User: The target is a serine protease from Paenibacillus, possibly just one domain of it: MAYFVLKQDARWLHAVEVIGSMSTLQRSDDTEDGDKGREIADRGSLPFQVRSQSRQRYLDYLERPLPLLSEKLKRLVEKYAAKMPVRSAVLIDQEQGQQQPYWLIAPPVVDCLSDETEFHLDGSLKKLVIEKEKAGPYHLFKLGGIREDMLIVSLALAESMLRRDFMGIRVEHVDVQ

The starting design is a 63-residue minibinder: MRIEDFTDEEKAIKKKYEKALEKADPPFPINIEDELEDWSEEELKKLRPVVTKLLEEIQERKR

Computed backbone of the complex, before any changes:
Amino acid sequence: MAYFVLKQDARWLHAVEVIGSMSTLQRSDDTEDGDKGREIADRGSLPFQVRSQSRQRYLDYLERPLPLLSEKLKRLVEKYAAKMPVRSAVLIDQEQGQQQPYWLIAPPVVDCLSDETEFHLDGSLKKLVIEKEKAGPYHLFKLGGIREDMLIVSLALAESMLRRDFMGIRVEHVDVQ
Amino acid sequence: MRIEDFTDEEKAIKKKYEKALEKADPPFPINIEDELEDWSEEELKKLRPVVTKLLEEIQERKR
């Protein structure tokens, strides 16, 4: 009924910066075993390189380049989105020789734009209005029909996240029709 | 606008929402939408700006 945009909170200084995937993310050659179920669930952790900094914070939510959750946040989100695909990930600081476990999430894409949604001439989003009747039962989803990567959370999930001591979570108002 | 500046109607909506939130078993208010099912459309329209302000207050306290 009420929805919010999920954002990484820029007020947290020195947030770890994910530069990009290691070579394993660009897997151009699929596995030869052909077991699609095992292939999806059992491919091991996805390595991401981070920019080494003298001081860096491993926030509970990292927005870019892909949505990554800490173990603590993933456990909470599972209570709201038990069927959402997740993939084990690891952030690698090669210079400092450190690794941090994370979870890459793949929220469902939901086409719930209302007719009041407006776009700029270049196709970027100008005014977002969600049509609640189209949003379905999801507590966490990716907004379909736009160029931007935008994750939406329900009131229930927003309340739950903000009542805890997570680092780097911010929610922003979304108009609903 | 701050919570202290709420109109009497907004204060009433806030109070009703807080009771609904308590019934939804915090700290996991996953049932909050169920508790809101009986609310009128007018009440739900008034709730959205109220809850937006409440969440903004929570976020402002986090540094």
């Amino acid at each position: 009924m009420a929805y919010f945009v999920l954002k990484q909170d820029a007020r947290w200084l020195h947030a770890v910066e994910v530069i990009g995937s290691m070579s394993t993310l660009q897997r151009s050659d699929d596995t030869e075993d052909g077991d699609k179920g095992r292939e999806i669930a059992d491919r091991g952790s996805l390595p991401f390189q981070v920019r080494s900094q003298s001081r860096q914070r491993y926030l509970d939510y990292l927005e870019r380049p892909l949505p990554l959750l800490s173990e603590k946040l993933k456990r909470l989100v599972e209570k709201y989105a038990a069927k959402m695909p997740v993939r084990s990930a690891v952030l690698i600081d090669q210079e400092q020789g450190q690794q941090q476990p994370y979870w890459l999430i793949a929220p469902p894409v939901v086409d719930c734009l209302s007719d009041e949604t407006e776009f700029h001439l270049d196709g970027s989003l100008k005014k977002l209005v969600i049509e609640k009747e189209k949003a379905g039962p999801y507590h966490l989803f990716k907004l379909g029909g736009i160029r931007e990567d935008m994750l939406i959370v329900s009131l229930a999930l927003a309340e739950s996240m903000l009542r805890r001591d997570f680092m780097g979570i911010r929610v922003e108002h979304v108009d609903v029709q | 606008m701050r919570i202290e500046d709420f109109t009497d109607e907004e204060k009433a909506i806030k109070k009703k929402y807080e009771k609904a939130l308590e019934k939804a078993d915090p700290p996991f208010p996953i049932n909050i939408e169920d508790e809101l099912e009986d609310w009128s459309e007018e009440e739900l329209k008034k709730l959205r700006p109220v809850v937006t302000k409440l969440l903004e207050e929570i976020q402002e306290r986090k540094r």

Where do they meet?

Reply: The binder's three helices and a loop gather around the target helix running through Leu155, Ala156, Glu159 and Leu162. The binder's third helix also reaches target Phe4, Arg11, Val171 and His173. All structures and outcomes here come from a computed model and are unverified by measurement. Each variant is compared with the baseline, the best design so far.

User: What does glutamine 59 to tyrosine do?

Reply: It ranks worse. In the third helix, Gln59 lies against target Leu162, Arg170 and Val171 and hydrogen-bonds to the Val171 backbone. Tyrosine bonds to target Asp9 and Arg11 but leaves Leu162 and Val171, apparently a poor exchange.

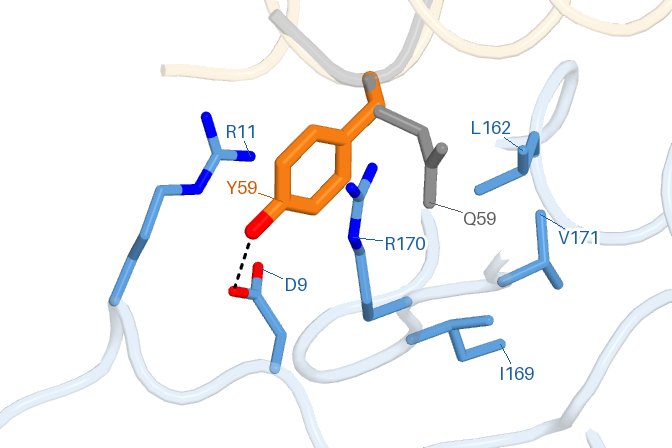
Glutamine 59 to tyrosine near target Asp9, Arg11 and Val171, with the old side chain gray, the new one orange and target residues blue. Here and below, any dashes link polar atoms that lie close in one sampled model; the text follows the consensus of the predictions, so the two can differ.

User: And leucine 21 to isoleucine?

Reply: Predicted affinity is about the same. Both side chains rest against target Glu159 from the first helix, so moving the branch seems to matter little.

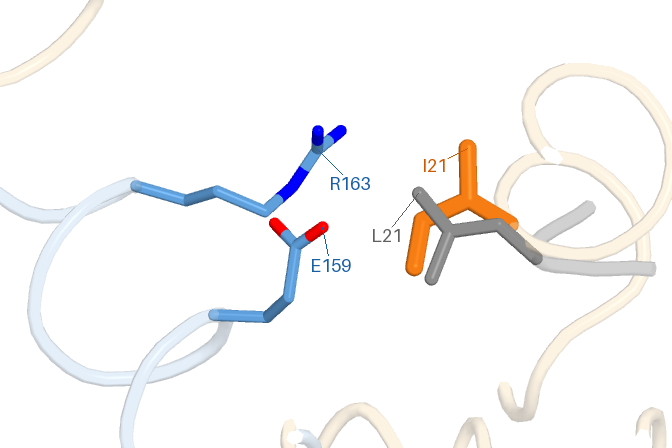
Leucine 21 to isoleucine, with target Glu159 and Arg163.

User: What about lysine 62 to glutamate?

Reply: The ranking holds level. Near the binder's end, Lys62 touches target Leu162 and hydrogen-bonds to the backbones of Leu162 and Arg164. Glutamate makes no lasting contact, which suggests those bonds are dispensable. The baseline keeps lysine.

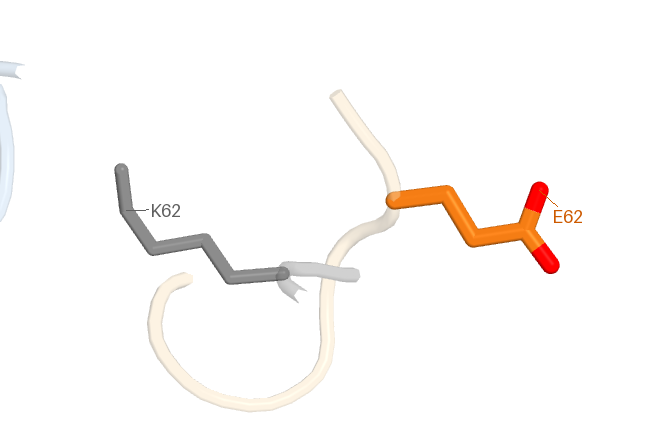
Lysine 62 to glutamate, with the old binder overlaid on the new pose.

User: How does valine 51 to tryptophan fare?

Reply: It comes out behind in the prediction. Val51, in the third helix, touches target Leu155. Tryptophan also reaches target Ala2 and His173, but binder Tyr17 loses target Leu155, binder Glu41 its salt bridge to target Lys132, and binder Arg48 its bond to target Met1. The large ring probably disturbs the surrounding fit.

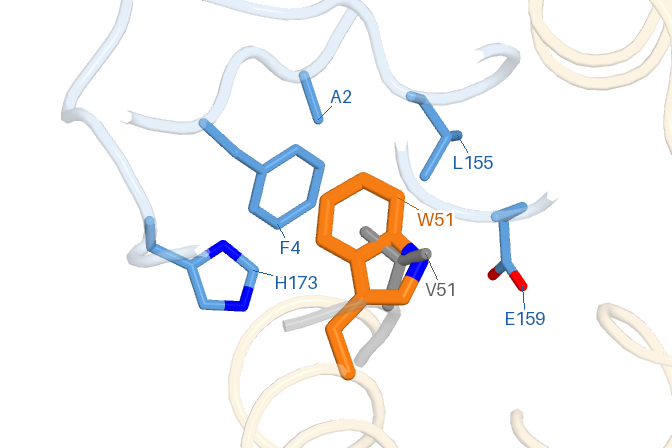
Valine 51 to tryptophan, with target Ala2, Leu155 and His173.

User: And proline 27 to serine, in the loop?

Reply: Predicted binding is essentially unchanged, and proline stays. Its backbone hydrogen bond to target Arg164 disappears with serine, while binder Glu33 gains one to the backbone of target Leu155, perhaps compensating.

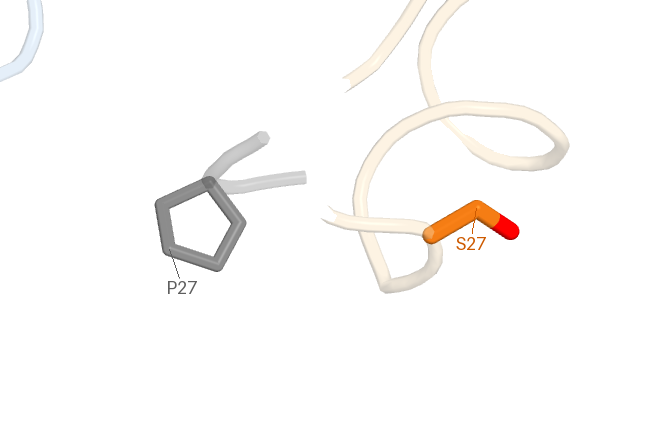
Proline 27 to serine, with the old binder overlaid on the new pose.

User: What about leucine 36 to phenylalanine with arginine 63 to tryptophan?

Reply: The pair is predicted to impair binding. In the second helix, position 36 swaps target Met1 for Leu155. At the binder's end, tryptophan settles against target Arg11, where arginine has no persistent contact. These contacts don't explain the decline, and neither mutation can be singled out.

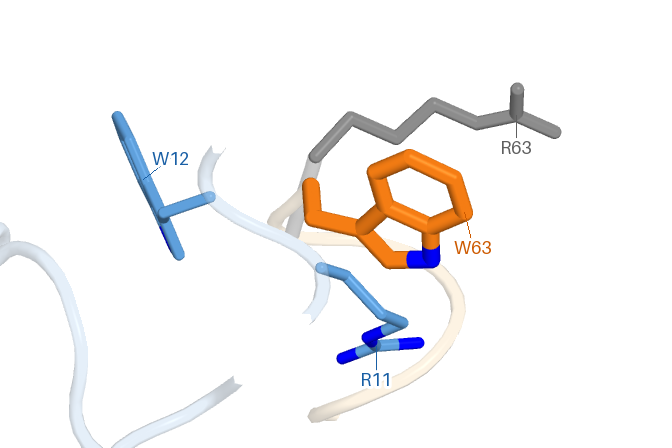
Arginine 63 to tryptophan, with target Arg11 and Trp12.

User: And phenylalanine 28 to asparagine with leucine 55 to phenylalanine?

Reply: The modelled interface improves, making this the new baseline. In the loop, Phe28 leans on target Lys79 and Arg164, which asparagine only grazes. In the third helix, Phe55 keeps leucine's contacts with target Phe4, Glu159 and Leu162 and adds Leu155, Ala158 and Val171. Fuller occupation of this largely nonpolar pocket is a plausible cause, though the mutations' effects aren't separated.

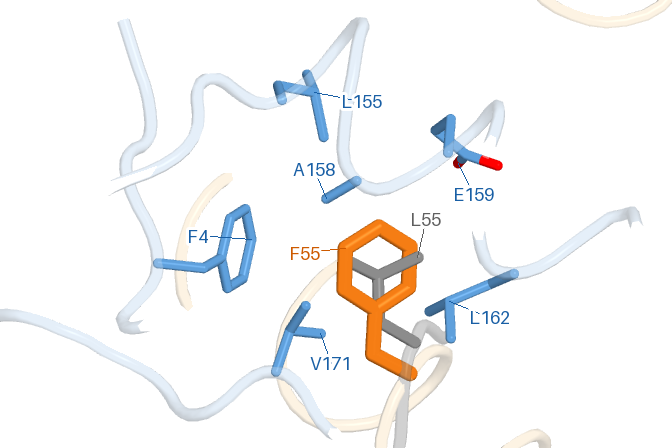
Leucine 55 to phenylalanine, with target Phe4, Leu155, Ala158, Leu162 and Val171.

User: What happens with glutamate 33 to alanine?

Reply: Predicted affinity is lower. From the second helix, Glu33 reaches target Met1 and Ala156, whereas alanine merely brushes His139 and Ala156. Binder Ile32 also loses target Leu155, and binder Phe55 loses target Val171, so the longer side chain may help seat the binder.

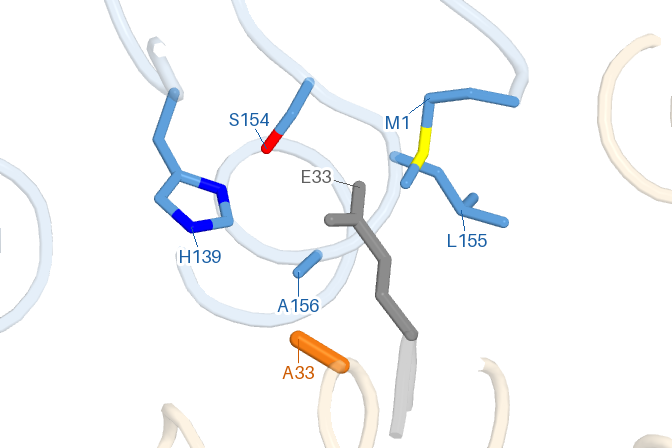
Glutamate 33 to alanine, with target Met1, His139 and Ala156.

User: And glutamine 59 to asparagine?

Reply: This ranks worse. Asparagine retains the amide but is a carbon shorter, and only its backbone bond to target Arg11 survives. Like tyrosine, it loses target Leu162 and the Val171 backbone bond, suggesting that glutamine's reach and shape both matter.

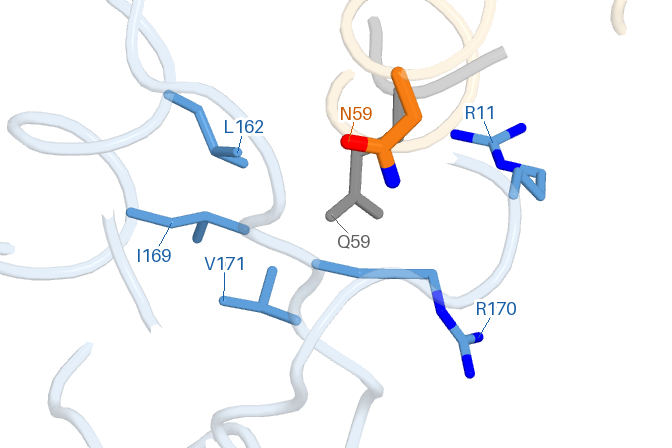
Glutamine 59 to asparagine, with target Arg11, Leu162 and Val171.

User: What does tyrosine 17 to leucine do?

Reply: It comes out far behind in the prediction. From the first helix, Tyr17 covers target Leu155 and Glu159 and hydrogen-bonds to the latter. Leucine, shorter and without a hydroxyl, holds neither, and the salt bridge from binder Glu41 to target Lys132 also goes. Tyrosine looks like an anchor.

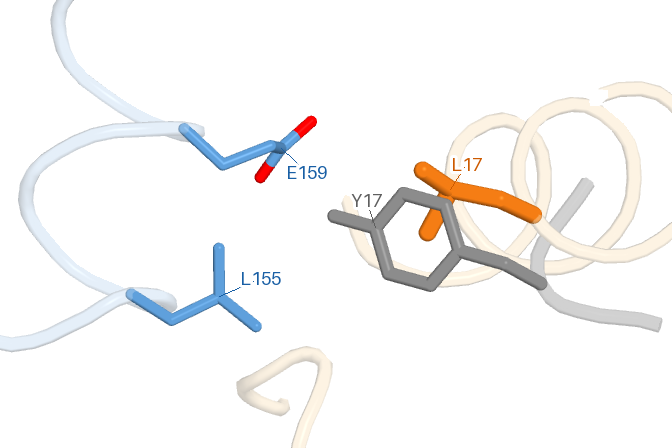
Tyrosine 17 to leucine, with target Leu155 and Glu159.

User: How about arginine 63 to leucine?

Reply: Predicted affinity is higher, and the baseline takes this mutation. In the preceding baseline, Arg63 lies against target Arg11, bringing positive charges together. Leucine keeps the contact, presumably without the repulsion. Elsewhere, binder Pro27 gains backbone hydrogen bonds to target Ser160 and Arg164, and binder Asn28 bonds to Ser160.

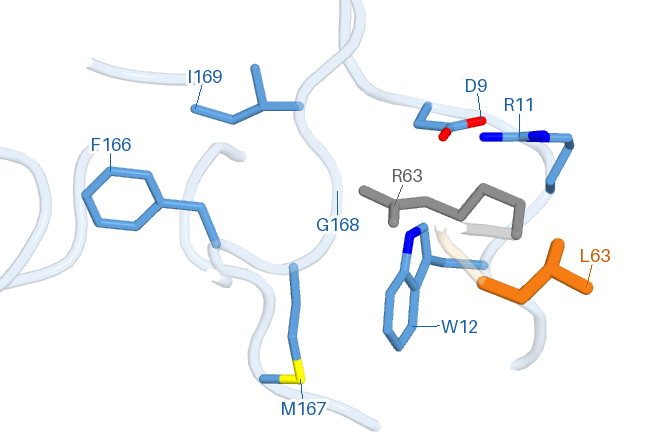
Arginine 63 to leucine, with target Asp9, Arg11 and Trp12.

User: And proline 27 to aspartate?

Reply: The modelled interface deteriorates. Pro27 now touches target Arg163 besides bonding to Ser160 and Arg164. Aspartate's backbone bonds to target Lys79 instead, and binder Asn28 loses its bonds to Ser160 and Arg164. The loop seems to shift. Since serine is tolerated on an earlier baseline, the cause may be aspartate itself or the loop's newer contacts.

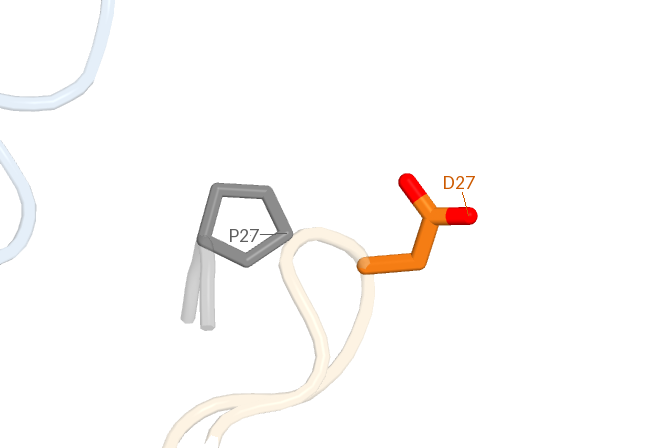
Proline 27 to aspartate, with the old binder overlaid on the new pose.

User: What about phenylalanine 55 to tyrosine with glutamate 56 to glutamine?

Reply: Together they rank worse. Tyr55 keeps the pocket contacts and adds hydrogen bonds to target Glu159, while neutral Gln56 gives up a salt bridge to target Arg170. The bridge from binder Glu41 to target Lys132 also disappears. Lost charge pairing or the cost of burying a hydroxyl could be responsible.

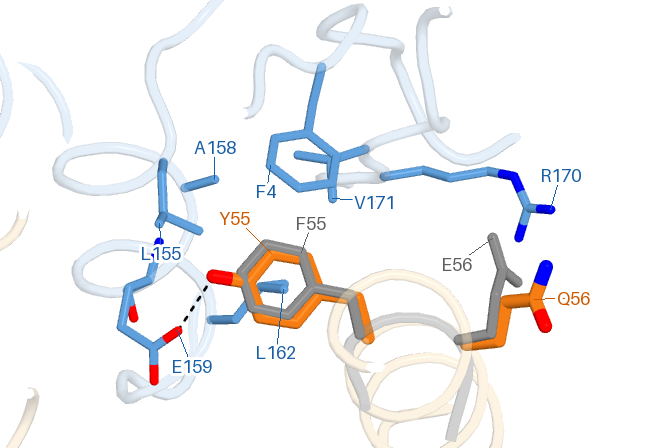
Phenylalanine 55 to tyrosine and glutamate 56 to glutamine, with target Phe4, Glu159 and Arg170.

User: And isoleucine 32 to aspartate?

Reply: Predicted affinity is far lower. In the second helix, Ile32 sits against target Leu155 and Ala156. Aspartate trades Leu155 for Met1, and the binder's loop loses contacts with target Ser160 and Arg164. A charge is probably costly on this nonpolar patch.

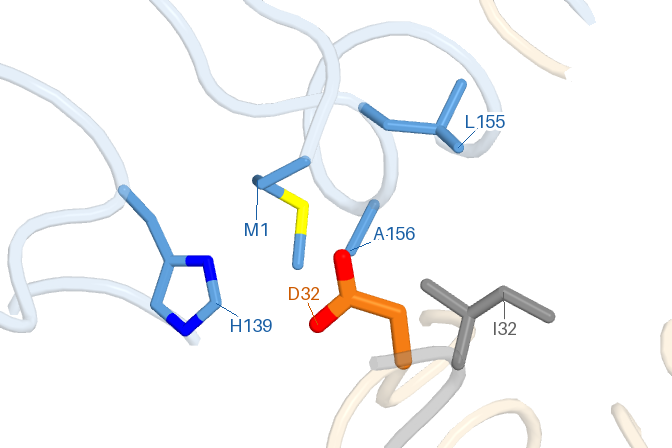
Isoleucine 32 to aspartate, with target Met1, Leu155 and Ala156.

User: And isoleucine 32 to leucine?

Reply: This is predicted to improve binding and becomes the baseline. Leucine touches the same target Leu155 and Ala156, while neighbouring binder Glu33 gains hydrogen bonds to both their backbones. Leucine stays nonpolar and generally suits helices better, which may help position Glu33.

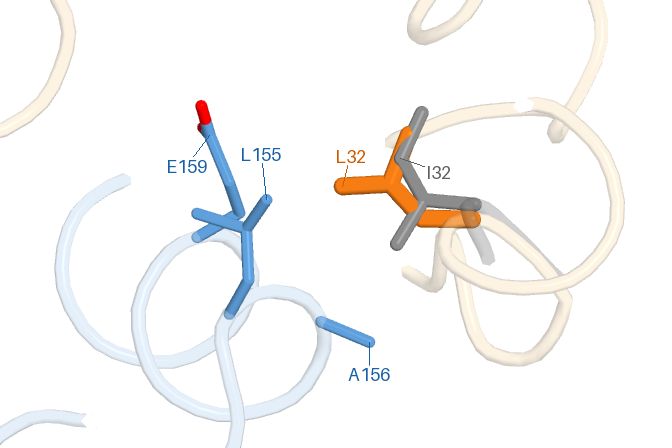
Isoleucine 32 to leucine, with target Leu155, Ala156 and Glu159.

User: What about leucine 21 to valine with isoleucine 58 to valine?

Reply: The variant comes out behind in the prediction. Leu21 rests on target Glu159, while valine scarcely reaches it or Arg163. Position 58, in the third helix, only skims target Leu162 either way. Lost bulk at 21 would fit with isoleucine being tolerated there, but either mutation could contribute.

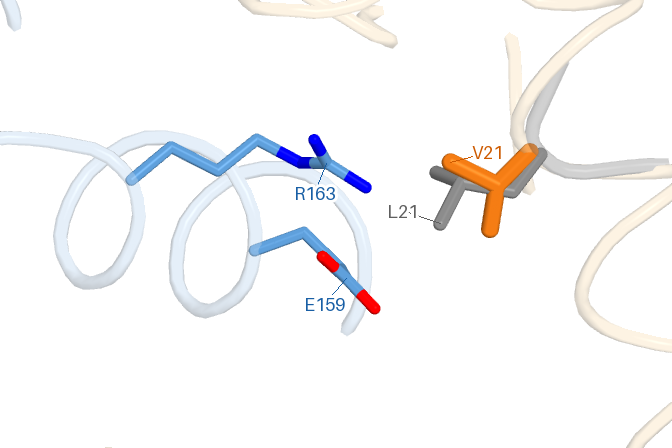
Leucine 21 to valine, with target Glu159 and Arg163.

User: Which design is best overall?

Reply: The one carrying phenylalanine 28 to asparagine, isoleucine 32 to leucine, leucine 55 to phenylalanine and arginine 63 to leucine. It ranks far better than the start, with a confidently predicted interface.

Its sequence is: MRIEDFTDEEKAIKKKYEKALEKADPPNPINLEDELEDWSEEELKKLRPVVTKLFEEIQERKL

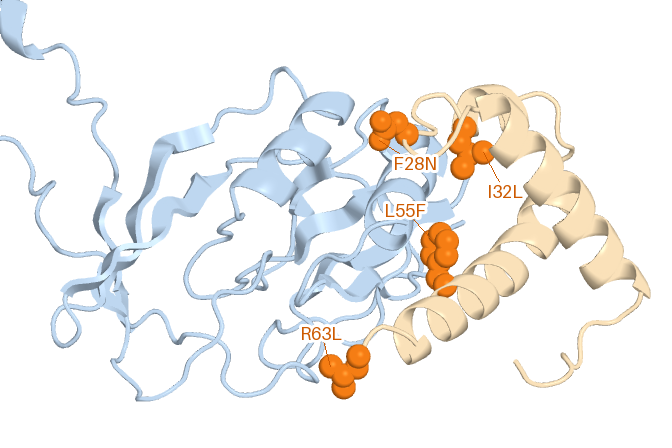
The final complex, with the target pale blue, the binder pale orange and the side chains that differ from the start as orange spheres.

User: What does this target want from a binder?

Reply: The predictions favor close nonpolar cover of the target helix around Leu155, supported by well-placed hydrogen bonds. On the binder, that means tyrosine at 17 for target Glu159, leucine at 32 for target Leu155 and Ala156, and glutamate at 33 for their backbones. Glutamine at 59 reaches the backbone of target Val171, and leucine at 63 suits target Arg11. Phenylalanine at 55, filling the pocket by target Phe4 and Leu162, is favored jointly with asparagine at 28, which ends up bonding to target Ser160 and Arg164.

Binder positions 21 and 62 tolerate isoleucine and glutamate respectively. The predictions argue against aspartate at 27 or 32, tryptophan at 51, shorter side chains at 17, 33 or 59, tyrosine at 59, and a positive charge at 63 facing the target's Arg11.